User: What is the target?

Reply: A sterol-binding protein from Myxococcia, or possibly one domain of it. The binder is a nanobody.

User: Here is the target sequence: MSEVKSTFEQIQERFDAGADLGDLAAVYVFKLGDDAGDWTLRIADGKGSVEEGAAEDGTCTINVSAENFVNMVSKKANPQMLFMTGKLKVTGNMGQALKLQKVLG

And the starting nanobody: QVKLQESGGGLVQPGGSLRLSCASSVPISRLFEMGWYRQAPGKQRELVAGILINGFKGYADSVKGRFTISRDDAKNTVFLQMNSLTTEDTAVYYCNAKRVGPYEEYDYWGQGTQVTVSS

Folding the sequences together gives this model.
């Protein structure tokens, strides 16, 4: 739980520091399971923000365990490999799904 | 409905090579991912190699440097070139395709082709 929250804080810090998000406009909803809950990354106009909870206007939904989520952000796991092995599930906008690794840093 | 047909399996000696093919009933340019999985007796099915629609290729550690996945969109076919085979590569190899929909993922599997590495 605290590791997940710390990880989302790191993502927000990267966004605040001016991460290159290009012209991406997306609302990623992460469903992490266990007690980690749902989280939303909202990206528009070269900016990104992290929100607790699942946004109703989500455009790309990612189902992944909290452990694998933390490993993705810390670069211990590759999102494309997690997808190929069934440990990450994606629904919604396919193009936004392909950009997930860039978004997470 | 996506139908997948594997071919190219067989018996080969250690150190040998095989090339697997997987023909798709729909344009593979519509498929988010195509890949190869294998299952040896008594073991769980495991990823061997995959190729995403954007060209990213992923390999299991056990096959890196020996196996190469490729695709031919004009033939609606994905290939797995398998070199330097060992007895540990003996398994049924399954072709897999994945689509991403607005509300669901869709998974499609071939019937499998046997690869046996034995002296």
């Amino acid at each position: 739980m605290s590791e997940v929250k710390s990880t989302f804080e790191q993502i927000q810090e990267r966004f605040d520091a001016g991460a290159d998000l290009g012209d991406l406009a997306a609302v990623y909803v992460f469903k992490l399971g266990d007690d980690a809950g749902d989280w939303t990354l909202r990206i528009a106009d070269g900016k990104g923000s992290v929100e607790e909870g699942a946004a109703e206007d989500g455009t790309c939904t990612i189902n992944v365990s909290a452990e694998n989520f933390v490993n993705m952000v810390s670069k211990k796991a590759n999102p494309q490999m997690l997808f190929m092995t069934g440990k990450l599930k994606v629904t919604g906008n396919m193009g936004q799904a392909l950009k997930l690794q860039k978004v997470l840093g | 409905q996506v139908k997948l047909q594997e071919s190219g399996g067989g018996l080969v000696q250690p150190g040998g090579s095989l090339r697997l093919s997987c023909a798709s009933s729909v344009p593979i340019s519509r498929l988010f991912e195509m890949g190869w999985y294998r299952q040896a007796p008594g073991k769980q099915r495991e990823l061997v190699a995959g190729i995403l629609i954007n060209g990213f290729k992923g390999y299991a550690d056990s096959v890196k440097g020996r196996f190469t996945i490729s695709r031919d969109d004009a033939k609606n076919t994905v290939f797995l070139q398998m070199n330097s085979l060992t007895t540990e590569d003996t398994a049924v190899y399954y072709c897999n395709a994945k689509r991403v929909g607005p509300y669901e993922e869709y998974d499609y599997w071939g019937q499998g082709t046997q690869v046996t590495v034995s002296s």

Where is the site?

Reply: It combines a largely hydrophobic helical surface, including the target's Gln80, Met81, Phe83, Met84, Met94 and Leu98, with a strand from Lys89 to Thr91 and loop residues such as Asn78 and Gly92. Nanobody numbering is sequential along the chain. All structures and binding effects here come from computation, not measurement.

User: Each candidate mutates the baseline, the best nanobody so far. Binder Glu104, in CDR3, grazes target Thr91. Give me a call on p.Glu104Asp: keep, cut, or indifferent?

Reply: Indifferent; predicted binding is flat, so the baseline stays. Aspartate grazes Thr91 too. Shortening an acidic side chain probably matters little this far toward the edge.

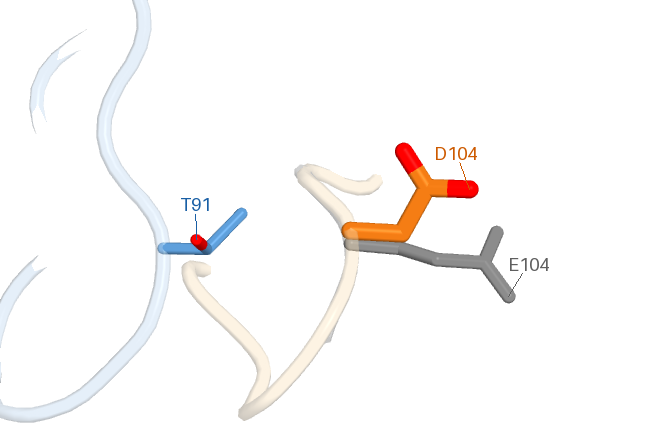
The p.Glu104Asp mutation beside Thr91, with the old side chain gray, the new one orange and target residues blue. The close-ups each come from a single predicted structure, whose polar contacts are dashed; the discussion ignores those that don't recur across predictions.

User: Binder Leu52 rests on target Gln80, Phe83 and Met84, Tyr59 brushes Met81, and Glu105 meets Lys89 and hydrogen-bonds to Val90's backbone. Is binding impaired by p.Leu52Arg, p.Tyr59Gly and p.Glu105Ala together?

Reply: Yes, severely, in the prediction, and no reliable complex emerges. Putting a charge on a greasy patch and removing a hydrogen-bonding side chain could both hurt, but their effects can't be separated.

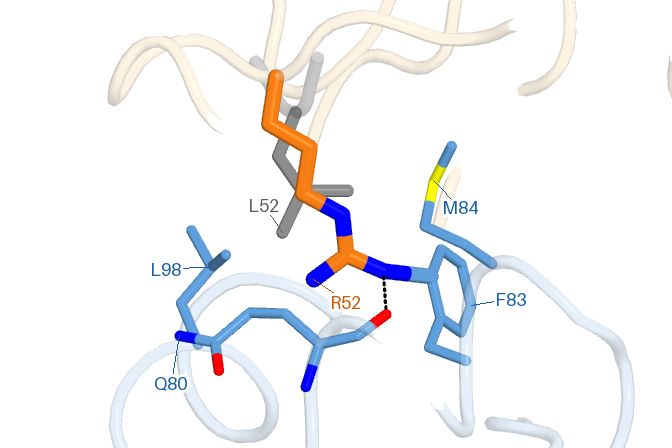
The p.Leu52Arg mutation with target Gln80, Phe83, Met84 and Leu98.

User: Binder Ile53 touches target Leu98, binder Lys98 lies against Phe83, and Gly101 shares a backbone hydrogen bond with Gly92. With p.Ile53Val, p.Lys98Gly and p.Gly101Ser, is the candidate stronger or weaker than the baseline?

Reply: Much weaker, as modelled, with its placement uncertain. Trimming positions 53 and 98 may strip away useful packing, though the serine could contribute.

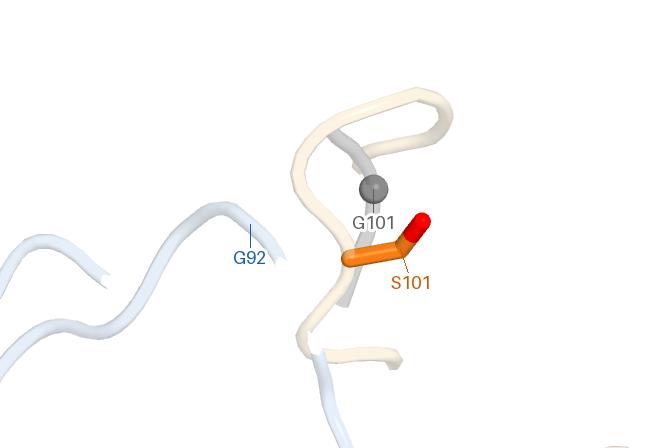
The p.Gly101Ser mutation near target Gly92, overlaid on the baseline's pose.

User: Back to binder Glu105, which contacts target Lys89 and Val90's backbone. Keep or cut p.Glu105Gln?

Reply: Keep; predicted binding improves, making this the baseline. Glutamine retains both interactions and also reaches target Phe83. A neutral amide is probably easier to bury beside that ring, and the charge seems dispensable despite the nearby lysine.

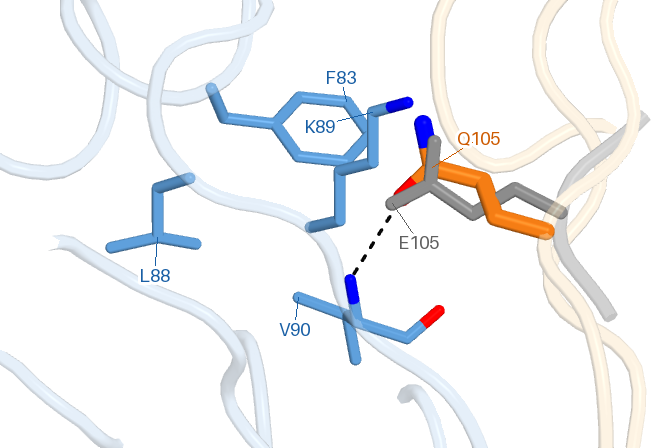
The p.Glu105Gln mutation with target Phe83, Leu88, Lys89 and Val90.

User: Binder Gly50, in CDR2, just skims target Met84. Does p.Gly50Phe impair binding?

Reply: Yes, predicted binding falls sharply, and the model finds no convincing arrangement. A ring would normally suit methionine, but there is probably no room for one here.

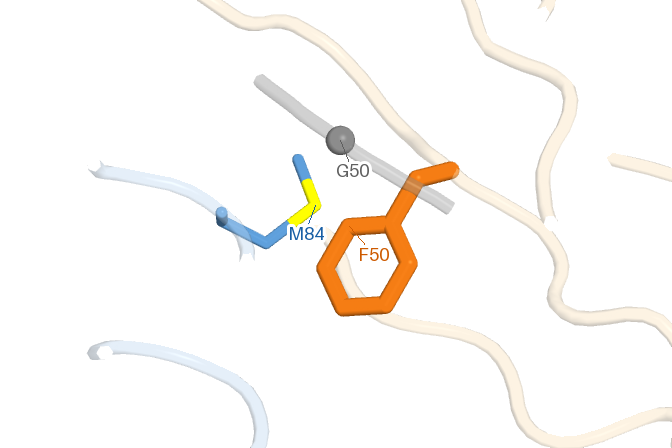
The p.Gly50Phe mutation beside target Met84.

User: In CDR1, Phe32 nestles among target Phe83, Met94, Ala97 and Leu98, while Glu33 touches Phe83 and Met84. Binder Gly101 bonds to Gly92. Stronger or weaker with p.Phe32Trp, p.Glu33Ser and p.Gly101Ala?

Reply: Weaker, by prediction. Tryptophan keeps the same partners, alanine keeps the backbone bond, and binder Phe56 gains Met81, but serine only grazes Phe83. Lost coverage at 33 or crowding from the larger residues could be responsible.

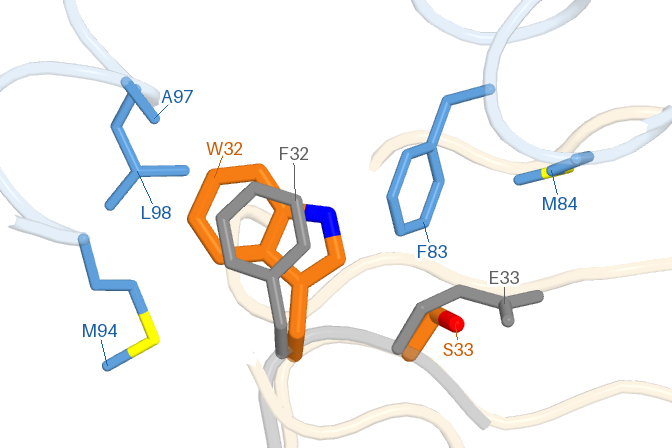
The p.Phe32Trp and p.Glu33Ser mutations with target Phe83, Met84, Met94, Ala97 and Leu98.

User: Binder Phe32 occupies that same patch, and Leu52 covers target Gln80, Phe83 and Met84. What's your call on p.Phe32Ile with p.Leu52Phe?

Reply: Keep; computed binding improves, and both enter the baseline. Ile32 holds Phe83, Met94 and Leu98 but gives up Ala97, while Phe52 keeps leucine's partners. Binder Asn54 loses its packing on Leu98, and Phe56 on Met84. With contacts shrinking, better shape matching is a plausible explanation, though neither mutation can be credited alone.

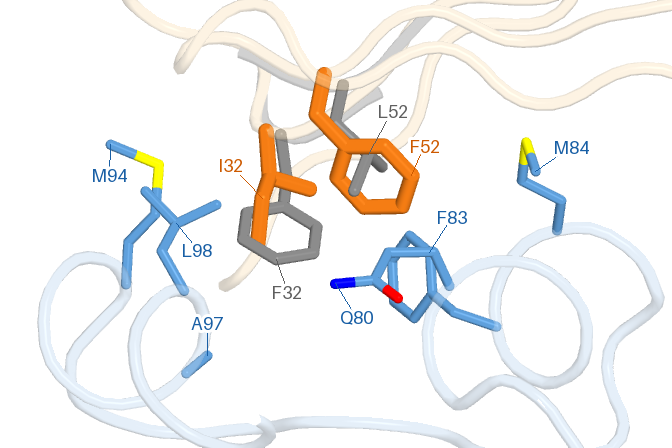
The p.Phe32Ile and p.Leu52Phe mutations with target Gln80, Phe83, Met84, Met94, Ala97 and Leu98.

User: Binder Phe52 now sits on target Gln80, Phe83 and Met84, and Ile53 on Leu98. Is binding impaired by p.Phe52Leu with p.Ile53Phe?

Reply: Yes, the predicted loss is large. Yet Leu52 adds Leu98, Phe53 touches Met94 and Leu98, and binder Phe56 regains Met84. The contacts don't explain the drop; perhaps the ring fits poorly at 53, or is missed at 52.

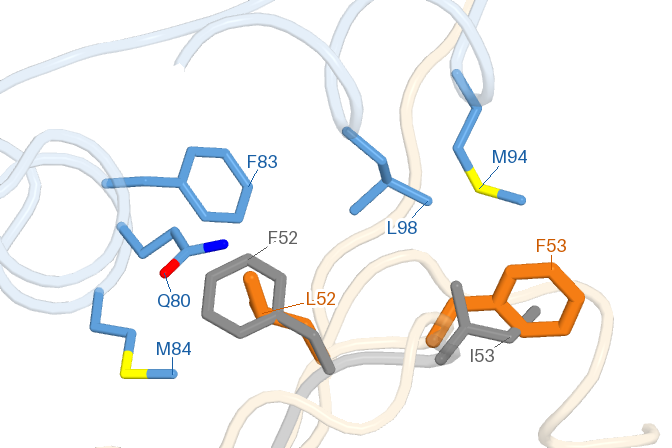
The p.Phe52Leu and p.Ile53Phe mutations with target Gln80, Phe83, Met84, Met94 and Leu98.

User: Besides Phe52 on that helix, binder Phe56 touches target Gln80, and Tyr103 brushes Thr91. Which describes p.Phe52Leu, p.Phe56Tyr and p.Tyr103Arg combined: stronger or weaker?

Reply: Weaker, the model says. Leu52 keeps the same partners, Arg103 still brushes Thr91, and Tyr56 adds Met84 and a hydrogen bond to Asn78. Both candidates restoring leucine fare worse, which suggests, without proving, that the ring at 52 matters.

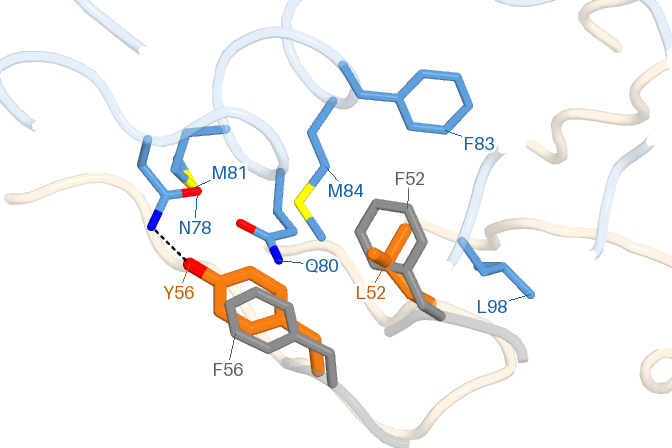
The p.Phe52Leu and p.Phe56Tyr mutations with target Asn78, Gln80, Met81, Phe83, Met84 and Leu98.

User: Take binder Phe56, against target Gln80, by itself. Is p.Phe56Tyr a keep, a cut, or indifferent?

Reply: Indifferent; expected binding is level, and the baseline stands. Tyrosine keeps Gln80 and bonds to Asn78, perhaps merely replacing bonds to water. The previous loss therefore probably comes from the other mutations.

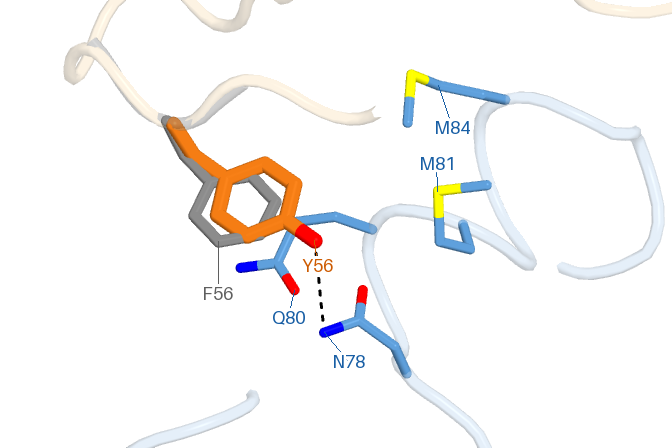
The p.Phe56Tyr mutation with target Asn78, Gln80, Met81 and Met84.

User: Binder Glu33 now contacts target Met84, and Phe52 covers Gln80, Phe83 and Met84. Do p.Glu33Lys and p.Phe52Ser impair binding?

Reply: Yes, heavily, as computed. Lys33 bonds to Gln80's backbone and touches Phe83 and Met84, and binder Phe56 gains Asn78, Met81 and Met84. But Ser52 only skims Gln80. Those gains likely cannot replace a large hydrophobic side chain, and the lysine's charge may add a cost.

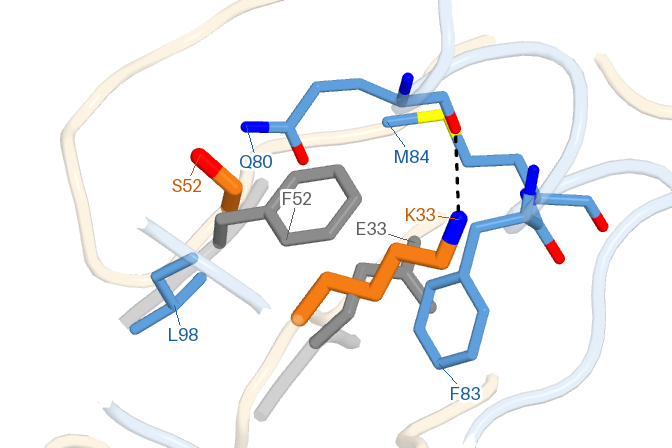
The p.Glu33Lys and p.Phe52Ser mutations with target Gln80, Phe83, Met84 and Leu98.

User: Binder Asn54 lightly touches target Leu98, Gly58 skims Met81 and Met84, and Val100 rests on Val90 and Thr91. Stronger or weaker with p.Asn54Asp, p.Gly58Trp and p.Val100His?

Reply: Far weaker in the model, which cannot settle on a bound pose. A charge beside leucine, or extra bulk at either other position, might be the cause.

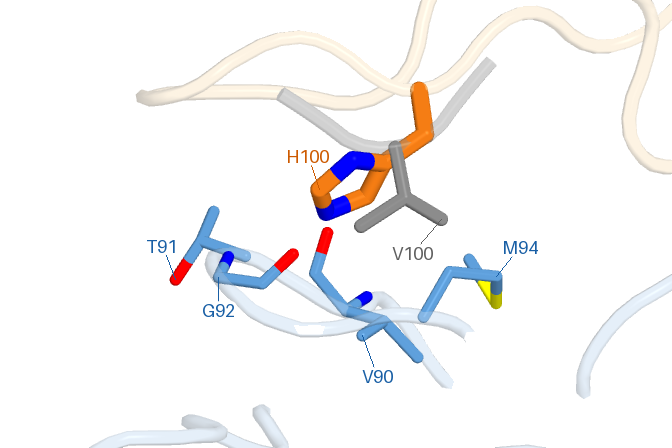
The p.Val100His mutation with target Val90, Thr91, Gly92 and Met94.

User: Binder Glu33 lies against target Met84. Give me a call on p.Glu33Val.

Reply: Indifferent; predicted binding holds steady, so glutamate stays. Valine touches both Phe83 and Met84. It suits these nonpolar neighbours, and the acid appears unnecessary, but the added contact brings no clear gain.

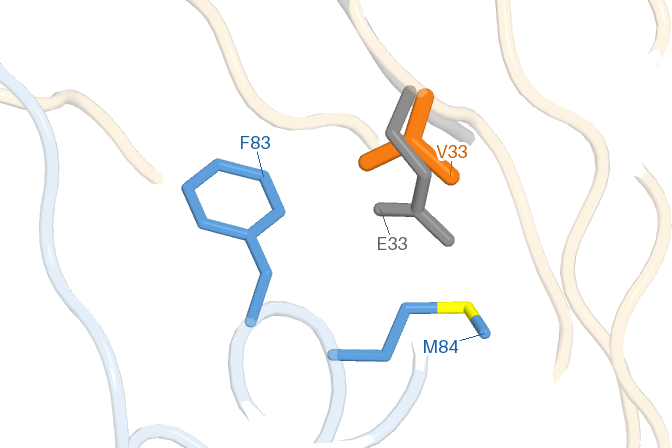
The p.Glu33Val mutation with target Phe83 and Met84.

User: Binder Gly58 has only glancing contact with target Met81 and Met84. Is binding impaired by p.Gly58Trp alone?

Reply: Yes, it is predicted to weaken. Tryptophan packs against both methionines and binder Lys98 gains Met84, but framework Leu47 loses target Thr85. The bulky ring may nudge the framework out of position.

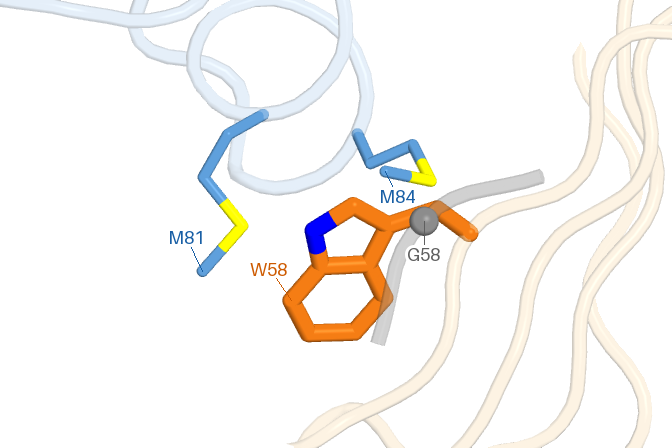
The p.Gly58Trp mutation with target Met81 and Met84.

User: Binder Ser29 grazes target Met94, and Gly58 sits by Met81 and Met84. Is the p.Ser29Asn, p.Gly58Arg candidate stronger or weaker?

Reply: Much weaker, by prediction, with no dependable pose. Arginine brings bulk and charge where tryptophan already seems unwelcome, making it the likelier cause, though asparagine isn't tested separately.

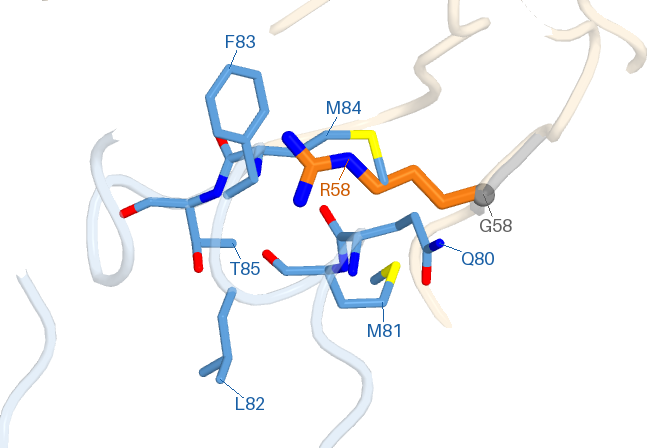
The p.Gly58Arg mutation beside target residues Gln80 through Thr85, overlaid on the baseline's pose.

User: Binder Gly50 skims target Met84, Phe56 touches Gln80, and Tyr103 brushes Thr91. Keep or cut p.Gly50Asn, p.Phe56Tyr and p.Tyr103Asp?

Reply: Cut; computed binding drops steeply, and the complex is poorly defined. Tyr56 is neutral alone, so suspicion falls on the others. Crowding at 50 would fit the phenylalanine result, but Asp103 may also hurt.

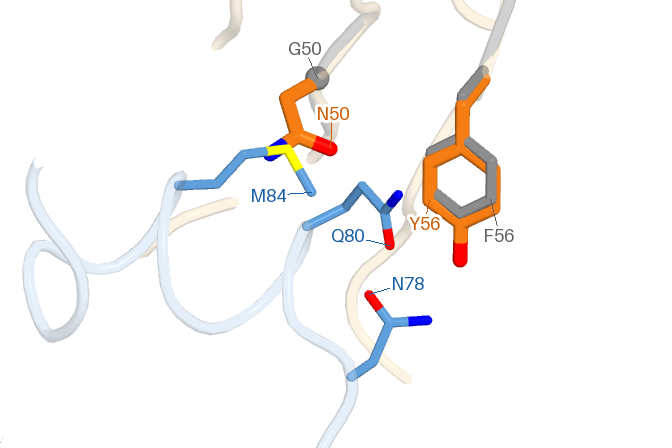
The p.Gly50Asn and p.Phe56Tyr mutations with target Asn78, Gln80 and Met84, overlaid on the baseline's pose.

User: Binder Leu31 has no consistent target contact, Glu33 touches Met84, and Phe56 touches Gln80. Is binding impaired by p.Leu31Phe, p.Glu33Val and p.Phe56Tyr?

Reply: Not at all; predicted binding is enhanced, and all three join the baseline. Phe31 grazes Met94, Val33 covers Phe83 and Met84, and Tyr56 adds the Asn78 hydrogen bond. Binder Tyr37 and Lys98 gain packing on Met84, and Asn54 on target Leu98. Since Val33 and Tyr56 are individually neutral, Phe31 may help shape CDR1, or small benefits may add up.

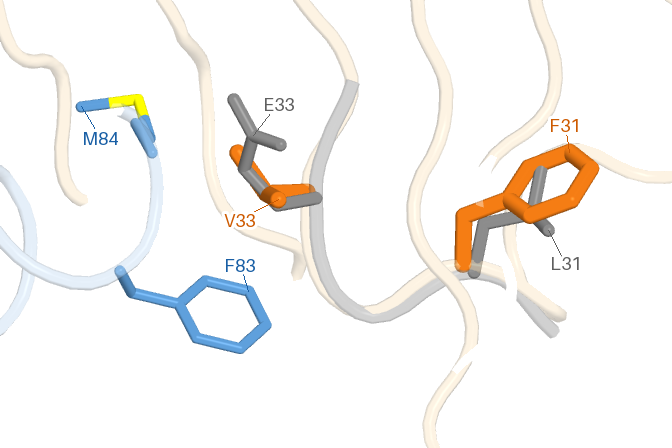
The p.Leu31Phe and p.Glu33Val mutations with target Phe83 and Met84.

User: Binder Phe31 grazes target Met94, and Gly101 bonds to Gly92 through its backbone. Stronger or weaker with p.Phe31Ile and p.Gly101Glu?

Reply: Weaker, as modelled. The backbone bond survives and binder Val100 gains Phe83, but Ile31 makes no lasting contact. Binder Ile53 loses Met94, and Asn54 loses Leu98. Either mutation could shift the loops away from that helix.

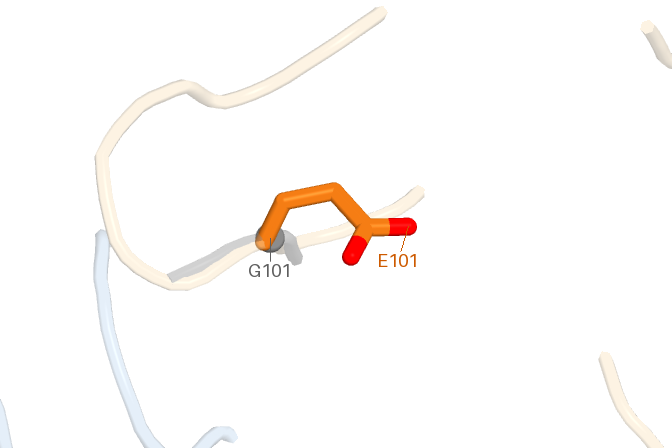
The p.Gly101Glu mutation, with no target residue near enough to be drawn.

User: Binder Val100 lies on target Val90 and Thr91. Keep, cut, or indifferent for p.Val100Gln?

Reply: Cut; predicted binding worsens greatly. Glutamine bonds to Val90's backbone and touches Val90 and Met94, but leaves Thr91. Binder Ile53 loses Met94 and Leu98, and Tyr37 its packing on Met84. A longer, polar side chain apparently unsettles the wider interface.

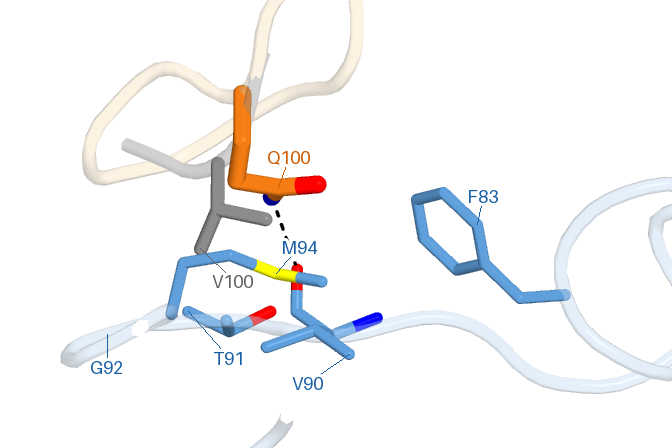
The p.Val100Gln mutation with target Phe83, Val90, Thr91, Gly92 and Met94.

User: Which design is best overall?

Reply: The one carrying p.Leu31Phe, p.Phe32Ile, p.Glu33Val, p.Leu52Phe, p.Phe56Tyr and p.Glu105Gln. It is predicted to bind far better than the start, with a confidently modelled interface.

Its sequence is: QVKLQESGGGLVQPGGSLRLSCASSVPISRFIVMGWYRQAPGKQRELVAGIFINGYKGYADSVKGRFTISRDDAKNTVFLQMNSLTTEDTAVYYCNAKRVGPYEQYDYWGQGTQVTVSS

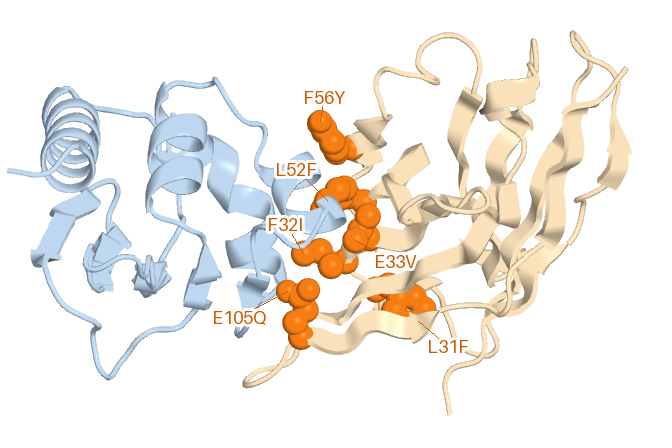
The final complex, with the target pale blue, the binder pale orange and side chains that differ from the start as orange spheres.

User: So what does this target want from a binder?

Reply: The predictions favor hydrophobic cover for target Phe83, Met84, Met94 and Leu98, supplied by binder Ile32, Val33, Phe52 and Ile53, with Phe31 at the edge. Framework Tyr37 bonds to Met84's backbone, while Leu47 and the binder's Lys98 add packing.

Along the target strand, they favor compact, nonpolar Val100, the backbone bond from Gly101 to Gly92, and a neutral amide at 105 that bonds to Val90. Position 56 accepts either phenylalanine or tyrosine, and 104 either acid.

They disfavor enlarging binder Gly50 or Gly58 and putting a longer polar residue at 100. Replacing Phe52 or Gly101 also fares poorly, though only combinations test this. Extra contacts or hydrogen bonds are not expected to help when they disturb the existing fit.